Side-chain swaps in an antibody Fv against a GNAT acetyltransferase

The target was an acetyltransferase (GNAT) family protein from Pseudomonadota: MLQRTPLATEAMYLMMRRVFADMGYRRYEWKCDALNAPSRAAATRLGFQFEGIFRQALVYKGRNRDTAWFSIIDAEWPALQTAFEKWLAPENFDKDGQQIRRLADFR

The starting Fv had a heavy chain (HC) and a light chain (LC), each numbered sequentially: VH: QVQLVQSGAEVKKPGASVKVSCKASGYTSKYYFINWVRQAPGQGLEWMGDINMNDGLIQYDKKFQGRVTMTRDTSISTAYMELSRLRSDDTAVYYCARVENEYYDSYSFDVWGQGTTVTVSS VL: DIQMTQSPSFLSASVGDRVTITCRASQGIDKYLAWYQQKPEKAPKRLIYAADKLASGVPSRFSGSGSGTEFTLTISSLQPEDFATYYCQQGLVFPITFGQGTKLEIK

A model of the two together, with the target as the first chain:
Amino acid sequence: MLQRTPLATEAMYLMMRRVFADMGYRRYEWKCDALNAPSRAAATRLGFQFEGIFRQALVYKGRNRDTAWFSIIDAEWPALQTAFEKWLAPENFDKDGQQIRRLADFR
Amino acid sequence: QVQLVQSGAEVKKPGASVKVSCKASGYTSKYYFINWVRQAPGQGLEWMGDINMNDGLIQYDKKFQGRVTMTRDTSISTAYMELSRLRSDDTAVYYCARVENEYYDSYSFDVWGQGTTVTVSS
Amino acid sequence: DIQMTQSPSFLSASVGDRVTITCRASQGIDKYLAWYQQKPEKAPKRLIYAADKLASGVPSRFSGSGSGTEFTLTISSLQPEDFATYYCQQGLVFPITFGQGTKLEIK
């Protein structure tokens, strides 16, 4: 699990860039268990917009689980792409590899 | 430097409602959550719910479902928590607290408001 | 709901002592655990996030460890200003839950 590394954020950026720029898709989706706190926080950091809860979308260990759905759409991507590219730029990392400005600061 | 500034202390009678505000200053991003956590005198911390300041999505603890309403006004970077049908055991300090994930690996409160004391007495 | 249980509930120690506080989760929470310090009539302050990451501005005498269900906060050399109540908090599954607290008094 790639916690607190620019590699994890860069991987997400590259996947989204491939989807929007290379494949021409109109949306990129994120889904998670509705009760998963860190996944919701990650979606928020990456710029995803909440769309809805799919009630009882999954059964896990004999209990229903709701799924929270988020997306980024093509109209939103150019601004997000700029923010990701500025965040990932070498000048945004110090000698120890720590970010100088947060991703949200570029949006 | 981010600060969360809460509205002032309140004294209420049982059955009334209270609305506490929490204003974020020093940072203009909307990509964060405001959580509400209360602490009765001499007791521990009790989570009440959260609101996503970006999209307005809310989670309530079941204990407060039906009595609590959380709202936001993004134009002034302010979250609100309203608790209705107050009882004496709602006497507590009510905190707002921020979650802003620098990477996608935690849900914890990096900034806390100063607290709002709500006293419910006959 | 995930119950968080701290041990001990009360601790008395001298300046310079090494102090250890433990926290147990009723279910596995990976590393989604934070520690807070709260002084009388003040808001809590985050010390540790992600089980073992030191929050900005927190003295290096504080450290955290653990994963899964058992976690530890350690103060390597107790200072007079460390007199406070300490809470653990899980951040994996809504509702967010806290331990009952550990009150640390300086002899």
């Amino acid at each position: 699990m790639l916690q607190r590394t620019p590699l994890a954020t860069e991987a997400m950026y590259l996947m989204m860039r491939r989807v929007f720029a290379d494949m021409g898709y109109r949306r990129y989706e994120w889904k998670c268990d509705a009760l998963n706190a860190p996944s919701r926080a990650a979606a928020t950091r990456l710029g995803f917009q909440f769309e809805g809860i799919f009630r009882q979308a999954l059964v896990y260990k004999g209990r229903n689980r709701d799924t929270a759905w988020f997306s980024i759409i093509d109209a939103e991507w150019p601004a997000l792409q700029t923010a990701f590219e500025k965040w990932l730029a070498p000048e945004n990392f110090d000698k120890d590899g720590q970010q100088i400005r947060r991703l949200a600061d570029f949006r | 430097q981010v600060q969360l500034v809460q509205s002032g202390a309140e004294v209420k009678k049982p059955g009334a409602s209270v609305k506490v505000s929490c204003k974020a200053s020093g940072y203009t991003s909307k990509y964060y959550f405001i959580n509400w956590v209360r602490q009765a005198p001499g007791q521990g911390l009790e989570w009440m719910g959260d609101i996503n300041m970006n999209d307005g999505l809310i989670q309530y603890d079941k204990k407060f479902q039906g009595r609590v309403t959380m709202t936001r006004d993004t134009s002034i970077s302010t979250a609100y928590m309203e608790l209705s049908r107050l009882r004496s055991d709602d006497t507590a300090v009510y905190y707002c607290a921020r979650v802003e994930n620098e990477y996608y690996d935690s849900y914890s409160f990096d900034v806390w408001g100063q607290g709002t004391t709500v006293t419910v007495s006959s | 709901d995930i119950q968080m249980t701290q041990s001990p509930s009360f601790l008395s120690a001298s300046v310079g002592d090494r102090v250890t506080i433990t926290c147990r989760a009723s279910q596995g929470i990976d590393k989604y655990l934070a520690w807070y310090q709260q002084k009388p009539e003040k808001a809590p302050k985050r010390l540790i996030y992600a089980a073992d990451k030191l929050a900005s501005g927190v003295p290096s005498r504080f450290s955290g460890s653990g994963s899964g269900t058992e976690f530890t906060l350690t103060i390597s050399s107790l200072q007079p200003e460390d007199f406070a109540t300490y809470y653990c908090q899980q951040g994996l599954v809504f509702p967010i839950t806290f331990g009952q607290g550990t009150k640390l008094e300086i002899k």

Nothing was measured in a laboratory; structures and outcomes alike were computed predictions.

1. In the model, swapping LC valine 93 to isoleucine appeared to leave binding no better or worse. Either side chain in CDR-L3 only grazed target Leu35. Although HC Tyr27 gained hydrogen bonds to target Arg101 and Asp105, the starting design remained the baseline, the best design so far.

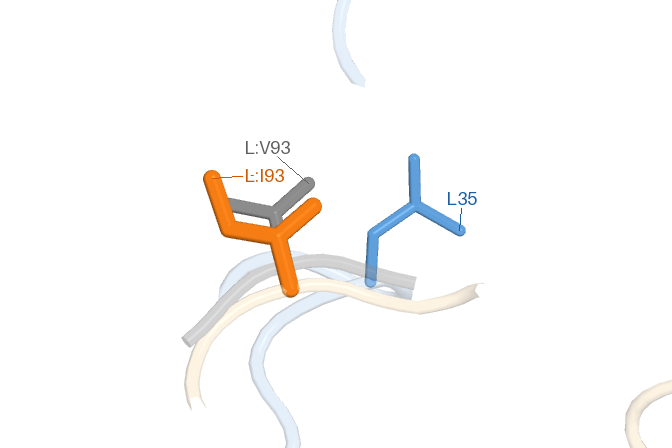
LC valine 93 (gray, old) to isoleucine (orange, new), with target Leu35 (blue). The close-ups each come from a single predicted structure, whose polar contacts are dashed; some don't hold up in repeat predictions, and the text doesn't count them.

2. Swapping HC leucine 57 to valine helped predicted binding. This CDR-H2 residue had touched target Arg40 and Phe50, and valine kept only Phe50. HC Phe33 also left target Arg40 and HC Asp55 left target Phe50, while HC Tyr107 reached target Ala41. The shorter side chain may have let the loops settle better, and this variant became the baseline.

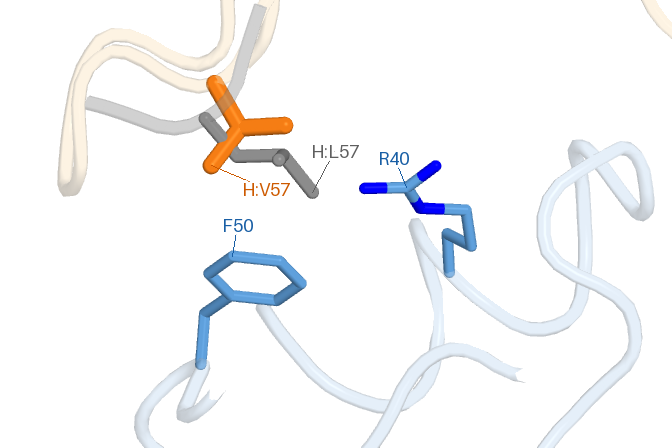
HC leucine 57 to valine, with target Arg40 and Phe50.

3. When HC threonine 28 was changed to isoleucine, predicted binding stayed put. Neither residue made lasting contact with the target from this CDR-H1 position, and the swap was dropped.

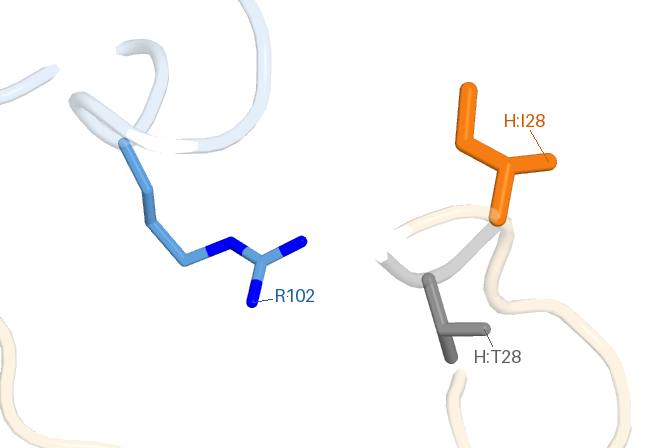
HC threonine 28 to isoleucine, with target Arg102.

4. The HC tyrosine 104 to aspartate variant was predicted to bind about as strongly as the baseline. The CDR-H3 tyrosine had rested against target Arg4, which aspartate scarcely reached despite its complementary charge. HC Asn101 and HC Tyr107 also lost contact with target Ala41. The baseline stood.

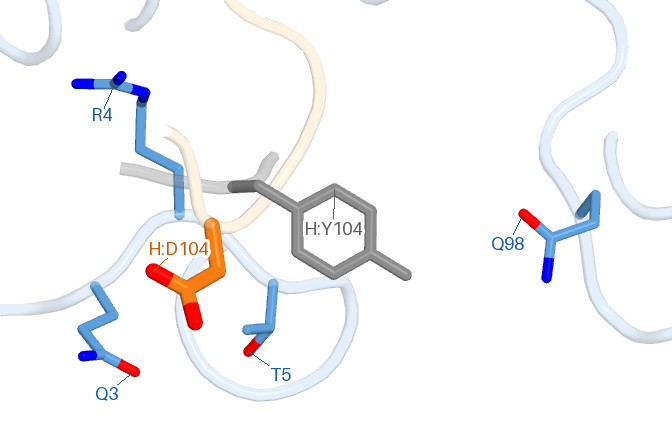
HC tyrosine 104 to aspartate, with target Gln3, Arg4, Thr5 and Gln98.

5. Together, HC glutamate 100 to aspartate, HC tyrosine 107 to leucine and LC lysine 31 to tyrosine left modelled binding worse. In CDR-H3, HC Asp100 kept the salt bridge to target Arg102, while HC Leu107 held target Ala37 but lost Ala41, as did HC Asn101. LC Tyr31 traded a glancing contact with target Arg4 for packing against Met1 and a hydrogen bond to Gln3. Thinner packing at target Ala41 may have mattered, but no swap was tested alone, and none was kept.

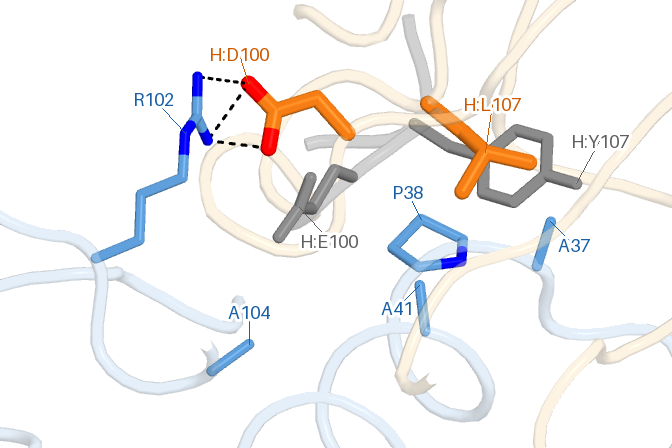
HC tyrosine 107 to leucine and glutamate 100 to aspartate, with target Ala37, Ala41 and Arg102.

6. Swapping LC leucine 92 to serine neither helped nor hurt predicted binding. Packing against target Pro38 disappeared, but the backbone hydrogen bond from CDR-L3 to target Ala37, which needed no particular side chain, survived. Leucine stayed.

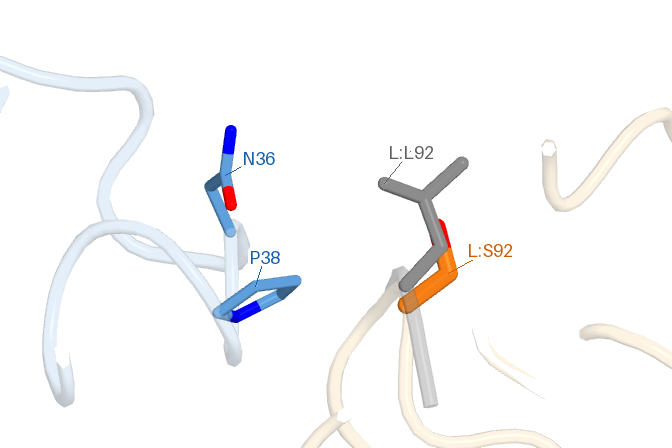
LC leucine 92 to serine, with target Asn36 and Pro38.

7. When HC asparagine 54 was changed to proline, computed binding held steady. This peripheral CDR-H2 residue brushed target Gln49 before and Thr44 afterwards, while HC Ser29 gained contact with target Ala104. The swap was set aside.

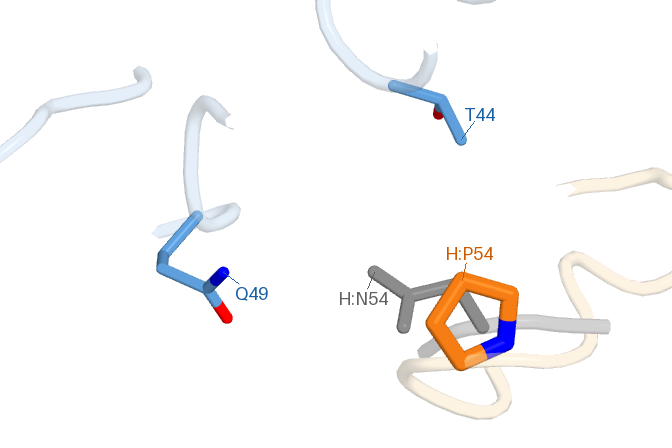
HC asparagine 54 to proline, with target Thr44 and Gln49.

8. The HC tyrosine 103 to proline variant seemed, in the model, to bind about as well as the baseline. The CDR-H3 tyrosine had nestled against target Thr5, Pro6, Trp87 and Gln99 and hydrogen-bonded to Gln98, whereas proline merely skimmed Arg4 and Gln99. The contacts did not explain why this loss was tolerated. Tyrosine was retained.

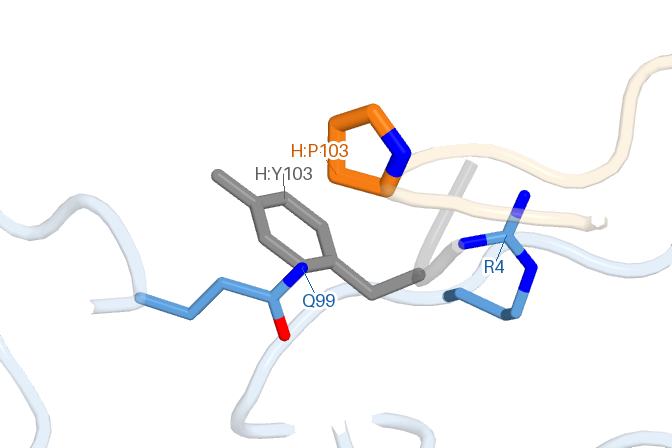
HC tyrosine 103 to proline, with target Arg4 and Gln99 and the old binder overlaid on the new pose.

9. Swapping HC arginine 98 to lysine left predicted binding no better or worse. Both placed a positive charge near target Arg102. The salt bridge from HC Glu100 to that arginine vanished without evident cost, and the baseline was unchanged.

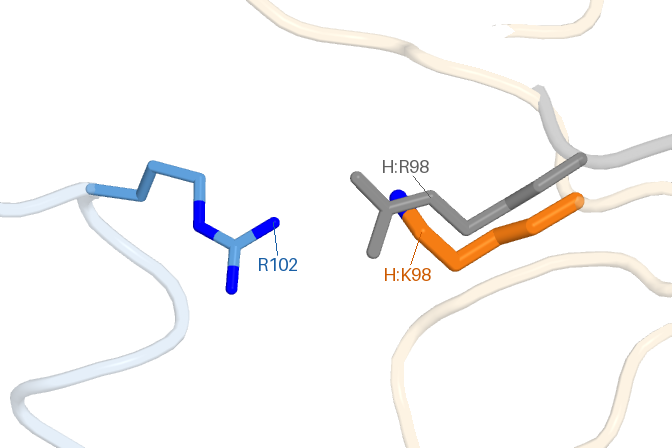
HC arginine 98 to lysine, with target Arg102.

10. Swapping HC asparagine 52 to isoleucine hurt predicted binding. The CDR-H2 amide had hydrogen-bonded to target Thr44; isoleucine could not, and leaned on Arg40 instead. Losing that bond was a plausible cause, although HC Tyr31, Glu100 and Tyr103 also lost interactions. Asparagine stayed.

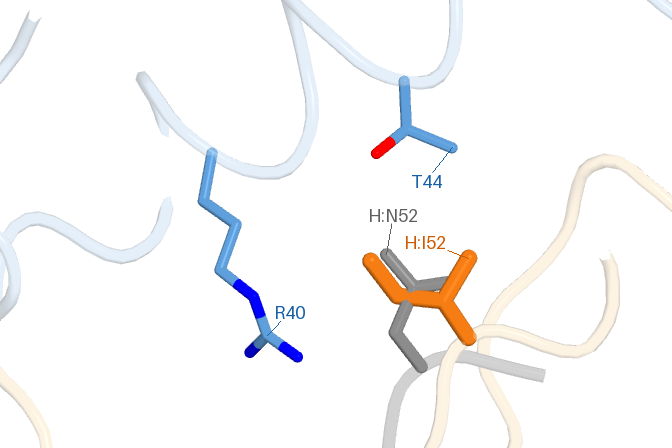
HC asparagine 52 to isoleucine, with target Arg40 and Thr44.

11. When LC phenylalanine 94 was changed to leucine, modelled binding stayed level. Leucine preserved both the backbone hydrogen bond to target Leu35 and the packing against Leu35 and Ala37, suggesting that the aromatic ring was dispensable. The swap was not adopted.

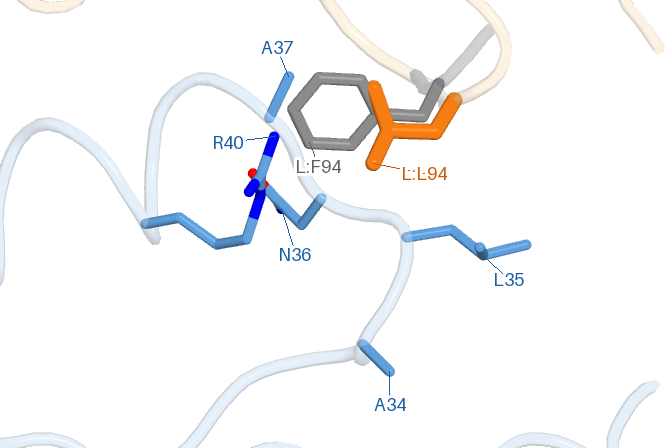
LC phenylalanine 94 to leucine, with target Leu35, Asn36 and Ala37.

12. The variant combining HC tyrosine 104 to aspartate, LC lysine 53 to arginine and LC valine 93 to tyrosine was predicted to bind more strongly than the baseline. HC Asp104 maintained contact with target Arg4, which LC Arg53 in CDR-L2 now grazed. LC Tyr93 lay against target Leu35 and Asn36, where valine had hardly reached Leu35. The ring's reach may have helped, since aspartate alone had been neutral, but neither LC swap was isolated. All three entered the baseline.

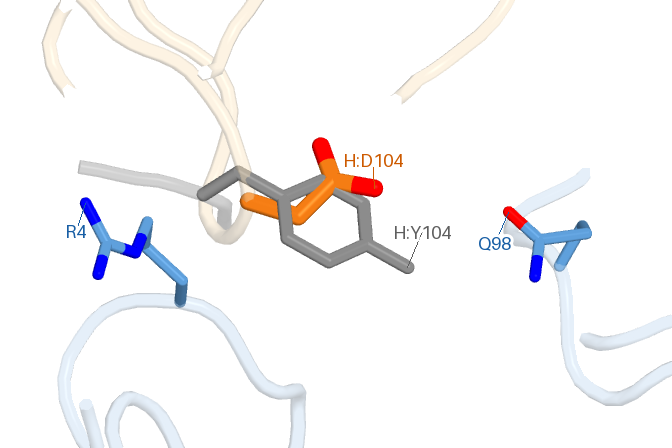
HC tyrosine 104 to aspartate, with target Arg4 and Gln98.

13. In the model, HC valine 57 to aspartate, HC tyrosine 103 to aspartate and LC tyrosine 93 to valine together appeared to weaken binding. HC Asp57 kept target Phe50 and added a salt bridge to Arg40. However, HC Asp103 lost all the tyrosine's contacts, including target Trp87 and Gln99, and LC Val93 only brushed target Leu35. The lost packing perhaps outweighed the new charge pair, though the effects could not be separated. The variant was discarded.

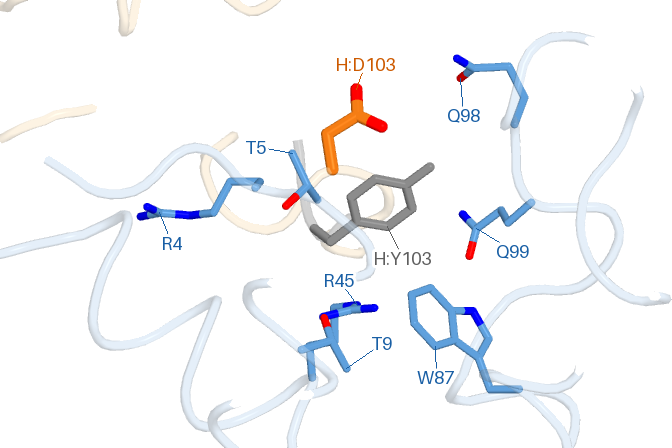
HC tyrosine 103 to aspartate, with target Arg4, Thr5, Trp87 and Gln99.

14. Swapping LC tyrosine 32 to leucine neither helped nor hurt computed binding. This CDR-L1 position largely withdrew from target Pro38, as did LC Leu92. At target Arg4, LC Tyr49 gained packing and a hydrogen bond, possibly compensating, while HC Asp104 lost contact. The baseline stood.

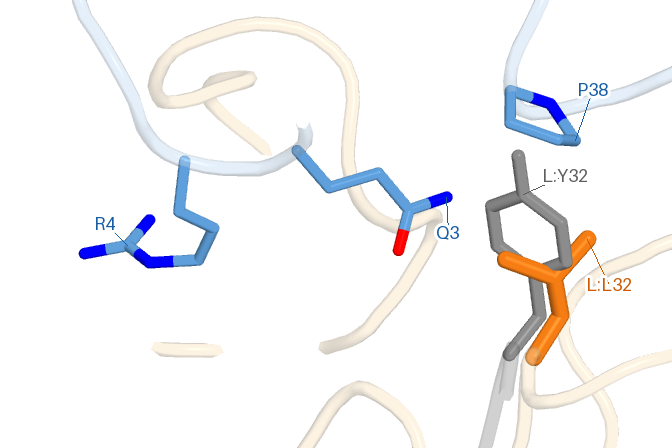
LC tyrosine 32 to leucine, with target Gln3, Arg4 and Pro38.

15. When HC asparagine 101 was changed to proline, predicted binding went up. Proline kept the contact with target Ala41 and added Arg45, one helical turn along. HC Glu102 formed a salt bridge to that arginine, although HC Asp104 left target Arg4. Proline's rigid ring may have steadied CDR-H3 against the helix, and the swap joined the baseline.

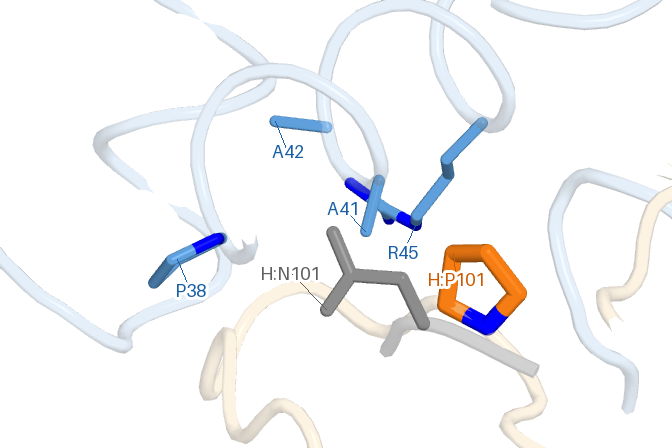
HC asparagine 101 to proline, with target Pro38, Ala41, Ala42 and Arg45.

16. The variant carrying HC phenylalanine 33 to valine, HC tyrosine 107 to glutamate and LC tyrosine 32 to phenylalanine was predicted to bind far less strongly than the baseline. HC Val33 in CDR-H1 lost target Ala41 and Thr44, and HC Glu107 kept target Ala37 but lost Ala41. LC Phe32 retained target Pro38 and added Arg4. Stripping aromatic cover from the helix's small residues was a likely cause, though no single swap could be blamed. None was kept.

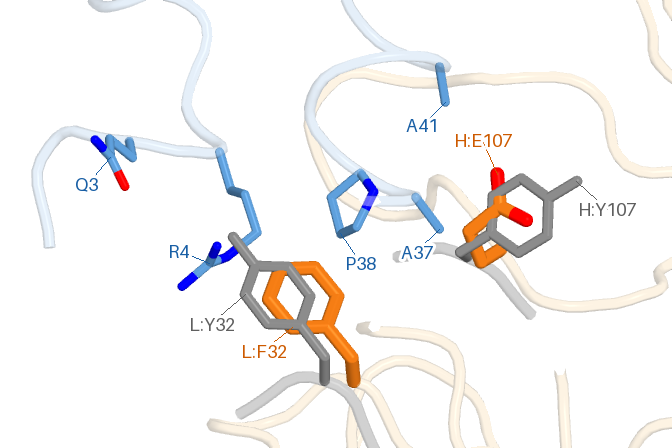
HC tyrosine 107 to glutamate and LC tyrosine 32 to phenylalanine, with target Arg4, Ala37, Pro38 and Ala41.

17. Swapping HC tyrosine 103 to arginine left modelled binding worse. The residue abandoned target Thr5, Pro6, Arg45, Trp87 and Gln99, made a backbone hydrogen bond to Arg4 and lay against Arg102. Because proline had been tolerated here in an earlier baseline, repulsion between like charges seemed a better explanation than lost packing alone. Tyrosine stayed.

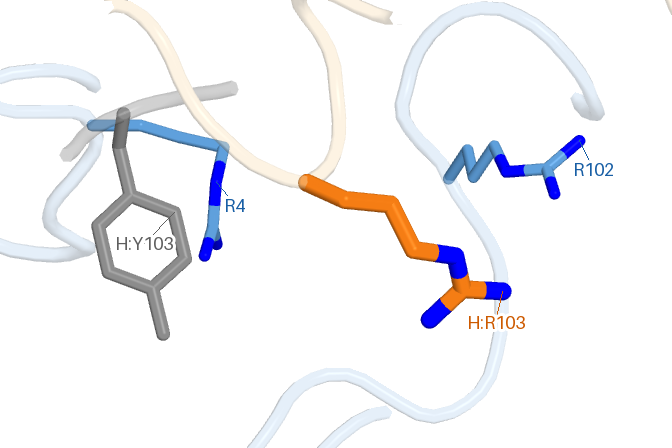
HC tyrosine 103 to arginine, with target Arg4 and Arg102 and the old binder overlaid on the new pose.

18. Combining HC tyrosine 31 to aspartate, HC proline 101 to valine and HC tyrosine 103 to lysine hurt predicted binding. HC Asp31 exchanged packing against target Ala104 and Arg107 for contact with Thr44 and a salt bridge to Arg107. HC Val101 kept proline's contacts and added target Thr44 and Arg4, while HC Lys103 only grazed target Gln99. A charge at HC position 103 or a looser loop could have been responsible, but the swaps were not separated. The baseline was retained.

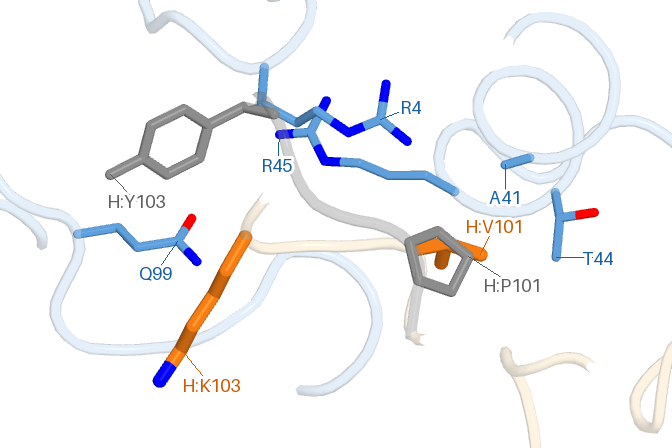
HC tyrosine 103 to lysine and proline 101 to valine, with target Ala41, Arg45 and Gln99 and the old binder overlaid on the new pose.

The best design was variant 15, carrying HC Val57, Pro101 and Asp104 with LC Arg53 and Tyr93. Its interface was confidently modelled, and it was predicted to bind far better than the starting design: VH: QVQLVQSGAEVKKPGASVKVSCKASGYTSKYYFINWVRQAPGQGLEWMGDINMNDGVIQYDKKFQGRVTMTRDTSISTAYMELSRLRSDDTAVYYCARVEPEYDDSYSFDVWGQGTTVTVSS VL: DIQMTQSPSFLSASVGDRVTITCRASQGIDKYLAWYQQKPEKAPKRLIYAADRLASGVPSRFSGSGSGTEFTLTISSLQPEDFATYYCQQGLYFPITFGQGTKLEIK

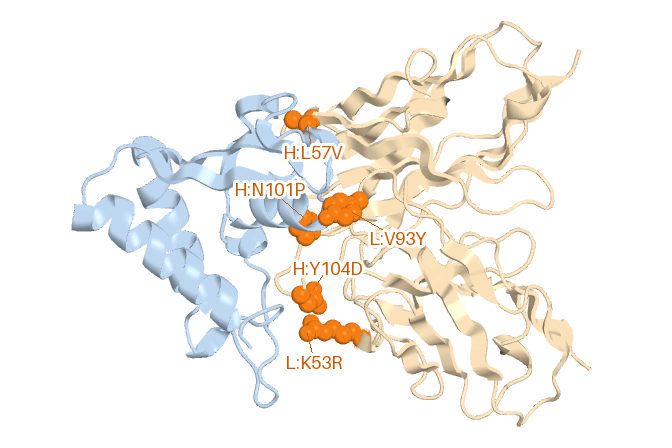
The final complex, with the target pale blue, the binder pale orange and side chains differing from the start as orange spheres.

Overall, the predictions favored close cover of the target helix from Ala37 to Arg45: a hydrogen-bonding asparagine at HC 52, proline at HC 101 and, judging from combined swaps, aromatic rings at HC 33 and 107. Compact valine at HC 57 suited target Phe50, while HC Glu100 and Glu102 paired with target Arg102 and Arg45. LC positions 92 and 94 held target Ala37 and Leu35 through backbone hydrogen bonds and tolerated smaller side chains. Between them, LC Tyr93 added packing, though its benefit was never isolated.

The predictions disfavored isoleucine at HC 52 and combinations that removed aromatic rings from the target helix. At HC 103, tyrosine and proline both served, but every variant with a charged residue there fared worse, arginine being the only one tested alone. New salt bridges did not rescue variants that also gave up aromatic packing.